The target is a cystatin domain-containing protein from Oryzias.

Target sequence: MYMDGVCAFPFFAALLTVGSAQGLPGGPTDINANDPEVQAALKFAMKEYNKGSSDQYLYVVVDVIRVQGQVVEGYNYFLTVKIAKTLCRKNSNVSGCSPISNSPMAKTYECTFVVWSRPWLNDIQLMEQQCHQLHS

Starting minibinder sequence: DLFEDYEKLSPEEKNRIAGAFYSYLVFLFRQGKKEEARKLHKKHGKKYLGKNKRIYNSIKQIVEQ

The predicted pose of the binder on its target:
Amino acid sequence: MYMDGVCAFPFFAALLTVGSAQGLPGGPTDINANDPEVQAALKFAMKEYNKGSSDQYLYVVVDVIRVQGQVVEGYNYFLTVKIAKTLCRKNSNVSGCSPISNSPMAKTYECTFVVWSRPWLNDIQLMEQQCHQLHS
Amino acid sequence: DLFEDYEKLSPEEKNRIAGAFYSYLVFLFRQGKKEEARKLHKKHGKKYLGKNKRIYNSIKQIVEQ
Repeated sequence: MYMDGVCAFPFFAALLTVGSAQGLPGGPTDINANDPEVQAALKFAMKEYNKGSSDQYLYVVVDVIRVQGQVVEGYNYFLTVKIAKTLCRKNSNVSGCSPISNSPMAKTYECTFVVWSRPWLNDIQLMEQQCHQLHS
Repeated sequence: DLFEDYEKLSPEEKNRIAGAFYSYLVFLFRQGKKEEARKLHKKHGKKYLGKNKRIYNSIKQIVEQ
């Protein structure tokens, strides 16, 4: 059974792949931080970060350093950002939280998040989180 | 087109086709068949992957390198 003169690609794919390896050769490539899908992945990563954090205050993104993407079984987002502590408590419904500045309470981190998205499964997961406190 | 009209398929069926098409492109890449993947995505990628702009553009970027 063929589509548009191309031999049966949906059926061929179904026959060929079981337990296929992750990731393509060449590694991740830089992508635009402003893409809606990147912003959604970053929002998800920050939600998971704040949910898992022992700090009672909300952290927000203050700088996007690098965004890379990688084709896998799905799509990996590699998000390198600076995040900063705010005075908003993380379980409040407060918007417009600003980073603490010019205070001993200020804390900033540089974090790398890996977010794996499989849109056809409505699946998004935080696969890795690595953060290092920044010192001035 | 496929024996059954793609446009009449349910959203779930369209998603499954998108996943299968994507997986086939990844398979072609793993086999070193970049040009075949490029041609296939150029011809059909918008139809099957187009509702997800990130996925569509990411495959396009890889196949057109």

All structures and outcomes here are computed predictions, and none has been confirmed by experiment.

## Trial 1: Y22L and I55V

Y22L in binder helix 2 and I55V in helix 4 leave predicted affinity about level with the starting design. Binder Y22 hydrogen bonds to the backbone of target V72 and G74; leucine cannot, but stays against target G74 and W120. The smaller V55 keeps target Y75 and loses P119. The binder shifts, and new contacts, including a hydrogen bond from its R30 to target Q22, may offset the losses. The starting design remains the current lead.

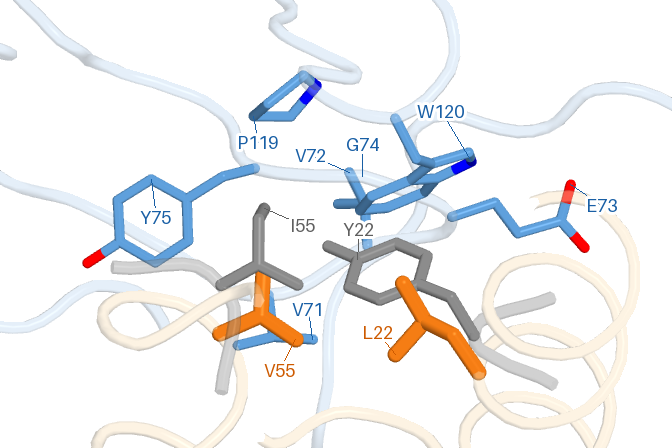
Y22L and I55V near target V72, G74, Y75, P119 and W120, with old side chains gray, new ones orange and target residues blue. Each close-up shows one of several predicted models, with close polar atoms joined by dashes; the discussion ignores those that don't recur across predictions.

## Trial 2: H44R and N52F

With H44R in helix 3 and N52F in the following loop, predicted binding is much stronger. Binder N52 only grazes target E37 and P119, whereas F52, in a shifted pose, lies against target P119 and W120, whose rings suit an aromatic partner. Binder H44 brushes target D4, and R44 makes no lasting contact. The phenylalanine is the more visible explanation, but neither edit is tested alone. Both enter the current lead.

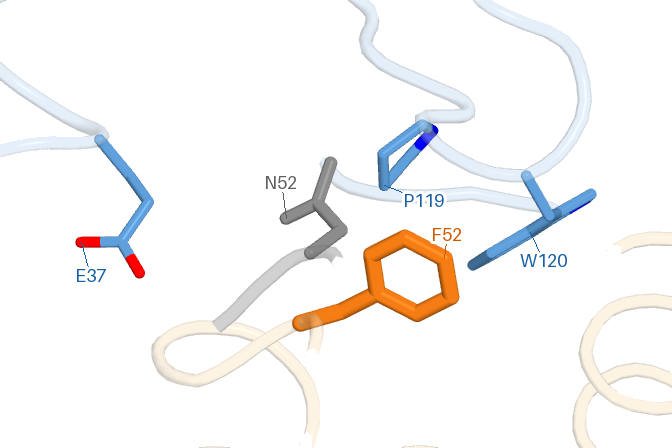
N52F beside target E37, P119 and W120.

## Trial 3: Y24F

Predicted affinity is essentially unchanged by Y24F in helix 2. Neither ring holds a consistent contact with the target in this background, so the lost hydroxyl probably has little role at the interface. The current lead keeps Y24.

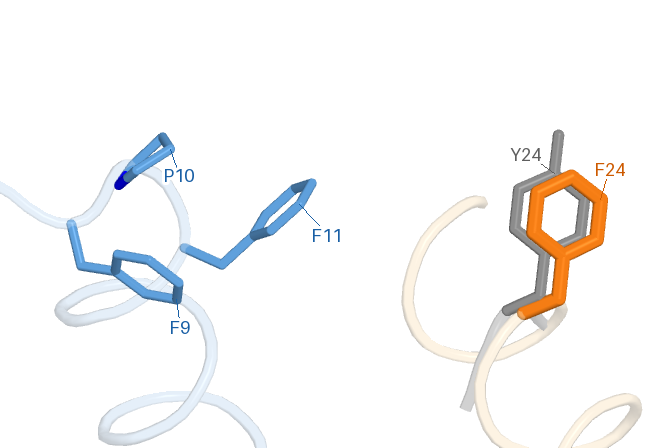
Y24F with target F9, P10 and F11.

## Trial 4: I17L and R44H

Combining I17L in helix 2 with the reversion R44H in helix 3 makes predicted binding much weaker. The variant cannot be placed reliably on the target. Neither I17 nor R44 of the current lead engages the target persistently, so contacts do not explain the loss. Since binder F52 is still present, the result cautions against crediting it alone for trial 2. Both edits are dropped.

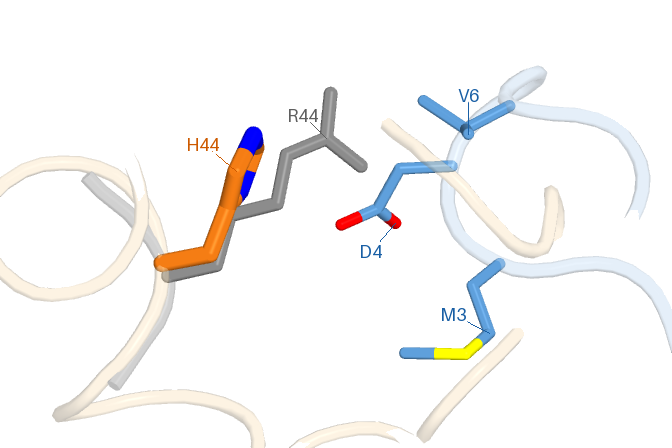
R44H near target M3, D4 and V6, with the variant superimposed on the earlier design's pose.

## Trial 5: F29L

F29L in helix 2 gives higher predicted affinity. Both side chains rest against L24 in a target loop, but with leucine the binder shifts: its I59 gains target V71, while its Y22 loses V71 and its I55 loses target P119. The smaller hydrophobic residue may let the helices settle more favorably while still covering target L24. This variant becomes the current lead.

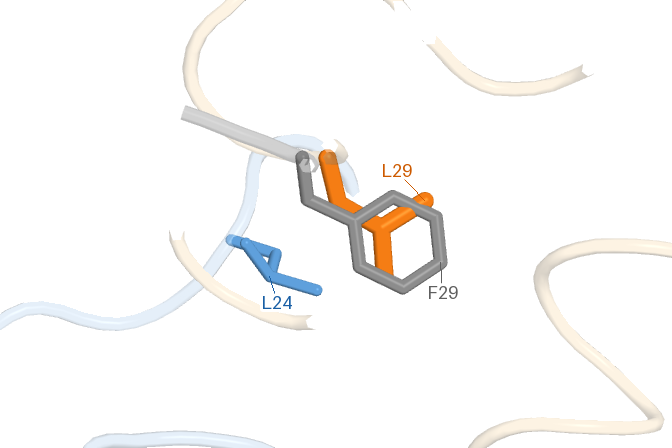
F29L beside target L24.

## Trial 6: F27W

F27W, also in helix 2, leaves predicted binding about the same. The pose moves, but neither side chain stays in contact with the target, so the larger ring apparently finds no useful surface to cover. The edit is not retained.

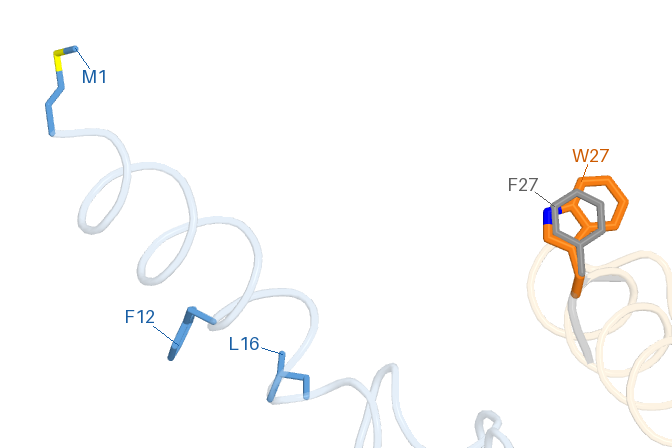
F27W with target M1, F12 and L16.

## Trial 7: G19F and R30I

Predicted affinity is far lower with G19F and R30I, both in helix 2. In the current lead, binder G19 lies at the edge of target W120 and R30 hydrogen bonds to the backbone of target Q22. The variant docks differently, with F19 against target L15, V18, G19 and V71, and I30 against target F12. Crowding near W120, loss of the arginine's hydrogen bond, or both could be responsible. Neither edit is kept.

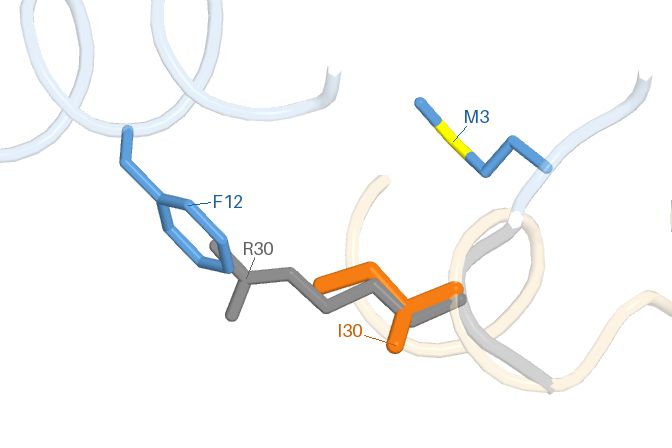
R30I near target M3 and F12, with the old binder superimposed on the new pose.

## Trial 8: L29I and R30L

The adjacent helix 2 edits L29I and R30L yield much weaker predicted binding. Binder L29 and R30 hold target L24 and the Q22 backbone, respectively; their replacements both meet target F11 in another binding arrangement. The leucine side chain cannot donate a hydrogen bond, and beta-branched isoleucine may fit less well at position 29, but these effects cannot be separated. The current lead stands.

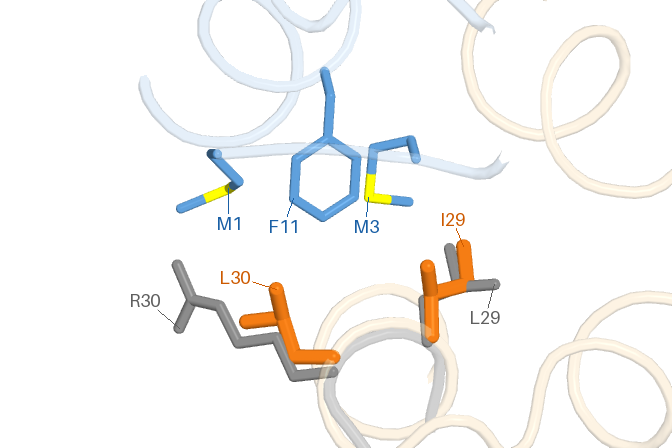
L29I and R30L near target M1, M3 and F11, with the old binder overlaid on the new pose.

## Trial 9: N15F and Y22K

When helix 2 carries N15F and Y22K, predicted affinity is much lower. Binder N15 and Y22 both contact target W120, and Y22 also bonds to the backbone of target V72 and G74. The variant adopts another pose, where F15 has no regular partner and K22 only skims target T17 and V18. Lysine's charge may suit this largely nonpolar site less well than the leucine of trial 1, although N15F could also contribute. Both edits are discarded.

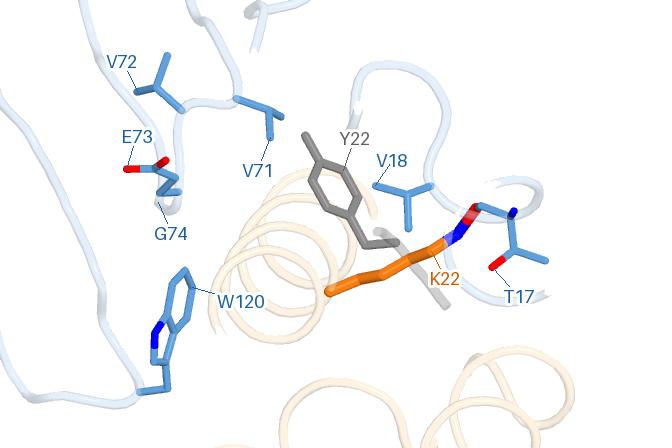
Y22K with target T17, V18, V72, G74 and W120.

## Trial 10: A18M

A18M in helix 2 makes no appreciable difference to predicted binding. Methionine, like alanine, has only glancing contact with target W120, so its extra length seems to add little. Binder I55 regains target P119 without evident benefit, and the current lead keeps A18.

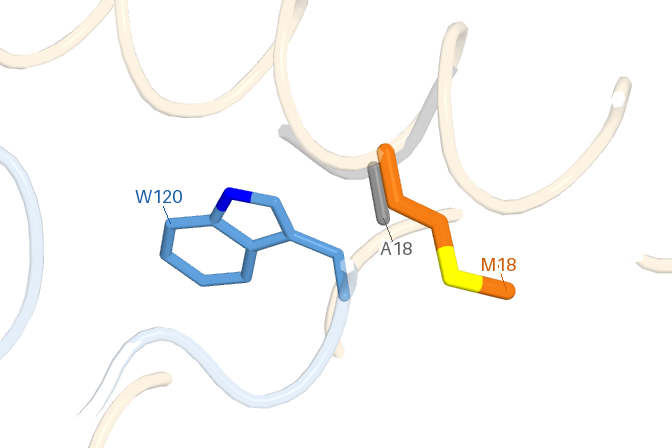
A18M beside target W120.

## Trial 11: R54Y

The single edit R54Y in helix 4 makes predicted binding far weaker. Binder R54 lies against target I31, E37, Y75 and Y77, forms a salt bridge with D35 and makes a backbone hydrogen bond to E37. In a shifted pose, tyrosine keeps much of that packing and hydrogen bonds to target D35 and the N32 backbone, but loses the salt bridge, the E37 bond and Y77. Neutral hydrogen bonds appear to be a poor substitute for a positive charge beside these acidic residues. The current lead retains R54.

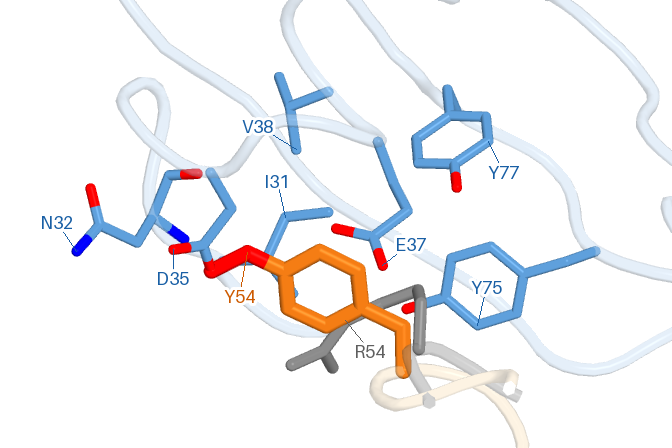
R54Y among target I31, N32, D35, E37, Y75 and Y77.

## Trial 12: N15V and R30E

Together, N15V and R30E in helix 2 give much lower predicted affinity. Binder V15 preserves the contact with target W120, but E30 cannot donate a hydrogen bond to the target Q22 backbone and only brushes L24. As the binder shifts, its F52 also loses target W120, while its I55 regains target P119. The charge reversal is a plausible cause, though valine's modest helix propensity may matter too. The current lead is unchanged.

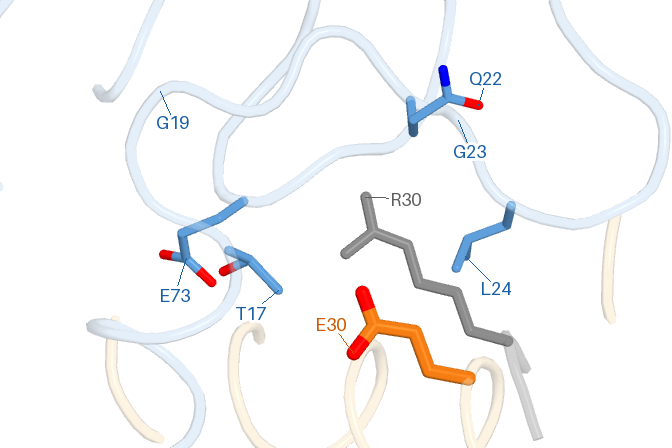
R30E near target Q22, G23, L24 and E73.

## Trial 13: R54K and S58L

Predicted binding is much weaker with R54K and S58L in helix 4. The salt bridge from binder R54 to target D35 and the hydrogen bond from S58 to target Y75 both disappear. The binder relocates, with K54 just reaching target V18 and Q22 and L58 against target A14, L15 and V18. Lysine keeps the charge but lacks arginine's flat guanidinium group, and leucine replaces a small hydroxyl-bearing side chain with bulk; either change might disrupt the site. Neither is carried forward.

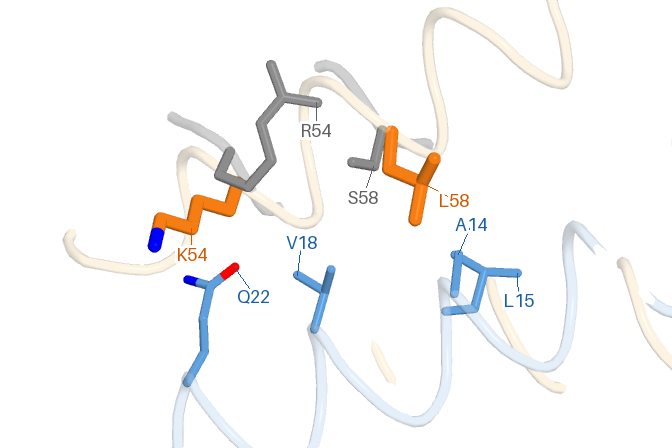
R54K and S58L near target A14, L15, V18 and Q22, with the old binder overlaid on the new pose.

## Trial 14: L2A and Y24W

L2A in helix 1 and Y24W in helix 2 leave predicted affinity comparable to the current lead. Neither original residue engages the target consistently. Binder A2 now grazes target Y2 and W24 rests against target F12, but these additions near the target's N-terminus appear to count for little. The edits are not adopted.

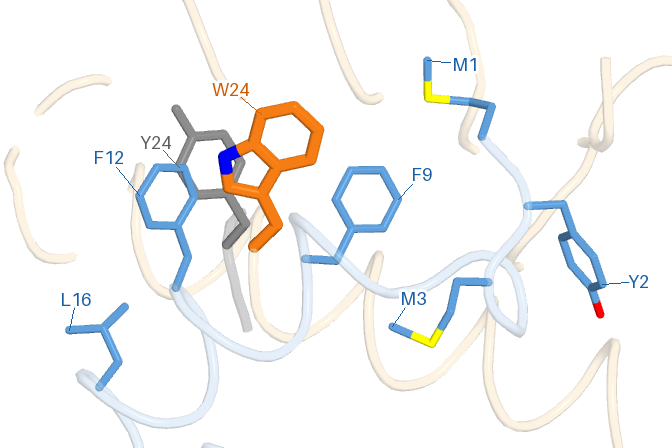
Y24W with target Y2, F9, F12 and L16.

## Trial 15: Y22R and R54K

Pairing Y22R in helix 2 with R54K in helix 4 results in far lower predicted affinity. The binder sits differently: R22 meets target L15 instead of the V72 to G74 loop and W120, and K54 keeps none of the arginine's contacts around target D35. Two apparent anchors change at once, so the loss cannot be assigned to either. The current lead keeps both original residues.

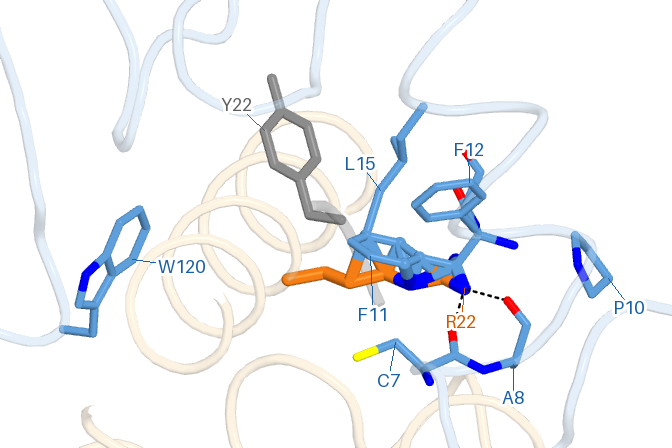
Y22R with target F11, F12, L15 and W120.

## Trial 16: L28F and E36V

With L28F in helix 2 and E36V in helix 3, predicted binding is about unchanged. Neither position maintains a target contact before or after the edits, which probably explains the tolerance. The current lead stays in place.

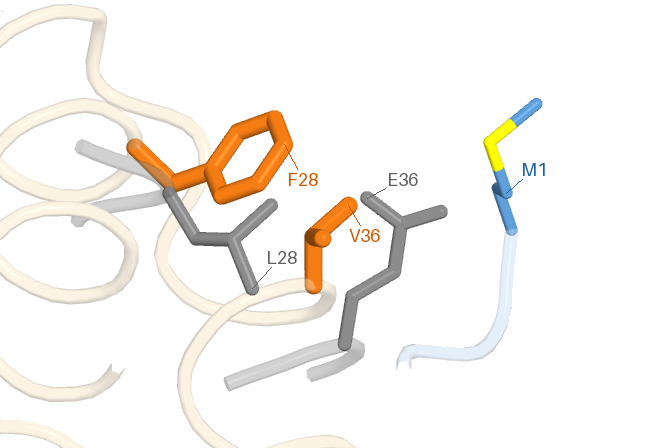
L28F and E36V with target M1.

## Best design and interface preferences

The best design is the trial 5 variant, carrying F29L, H44R and N52F. Its predicted binding is much stronger than that of the starting design, and its interface is modelled with confidence.

Final sequence: DLFEDYEKLSPEEKNRIAGAFYSYLVFLLRQGKKEEARKLHKKRGKKYLGKFKRIYNSIKQIVEQ

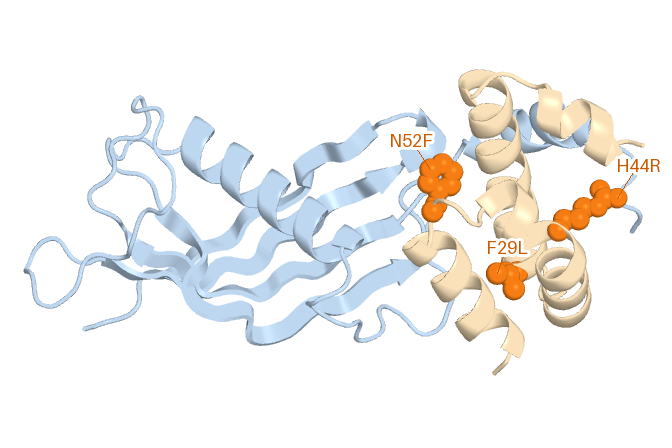
The whole final complex, with the target pale blue, the binder pale orange and side chains that differ from the start as orange spheres.

On binder helix 4, the predictions favor arginine at position 54, pairing with target D35 while lying against I31, E37, Y75 and Y77. Nearby, binder S58 hydrogen bonds to target Y75, I55 covers target Y75 and W120, and I59 and I62 cover target V71. An aromatic residue at binder position 52 meets target P119 and W120, and is favored together with binder R44, whose role is unexplained.

On helix 2, the predictions favor leucine over phenylalanine at position 29, against target L24, and arginine at position 30 as a donor to the target Q22 backbone. Binder N15 and Y22 both adjoin target W120. Position 22 appears to need an uncharged side chain with hydrophobic bulk: tyrosine also bonds to the target's backbone, though leucine is tolerated alongside I55V in the starting design.

The clearest change to avoid is R54Y. Variants with lysine at 54, leucine at 58, a positive charge at 22, phenylalanine at 19, or a hydrophobic or acidic residue at 30 also have much lower predicted affinity, although each of these is tested only with a second edit. Larger side chains at binder positions 18, 24, 27 and 28 bring no predicted gain.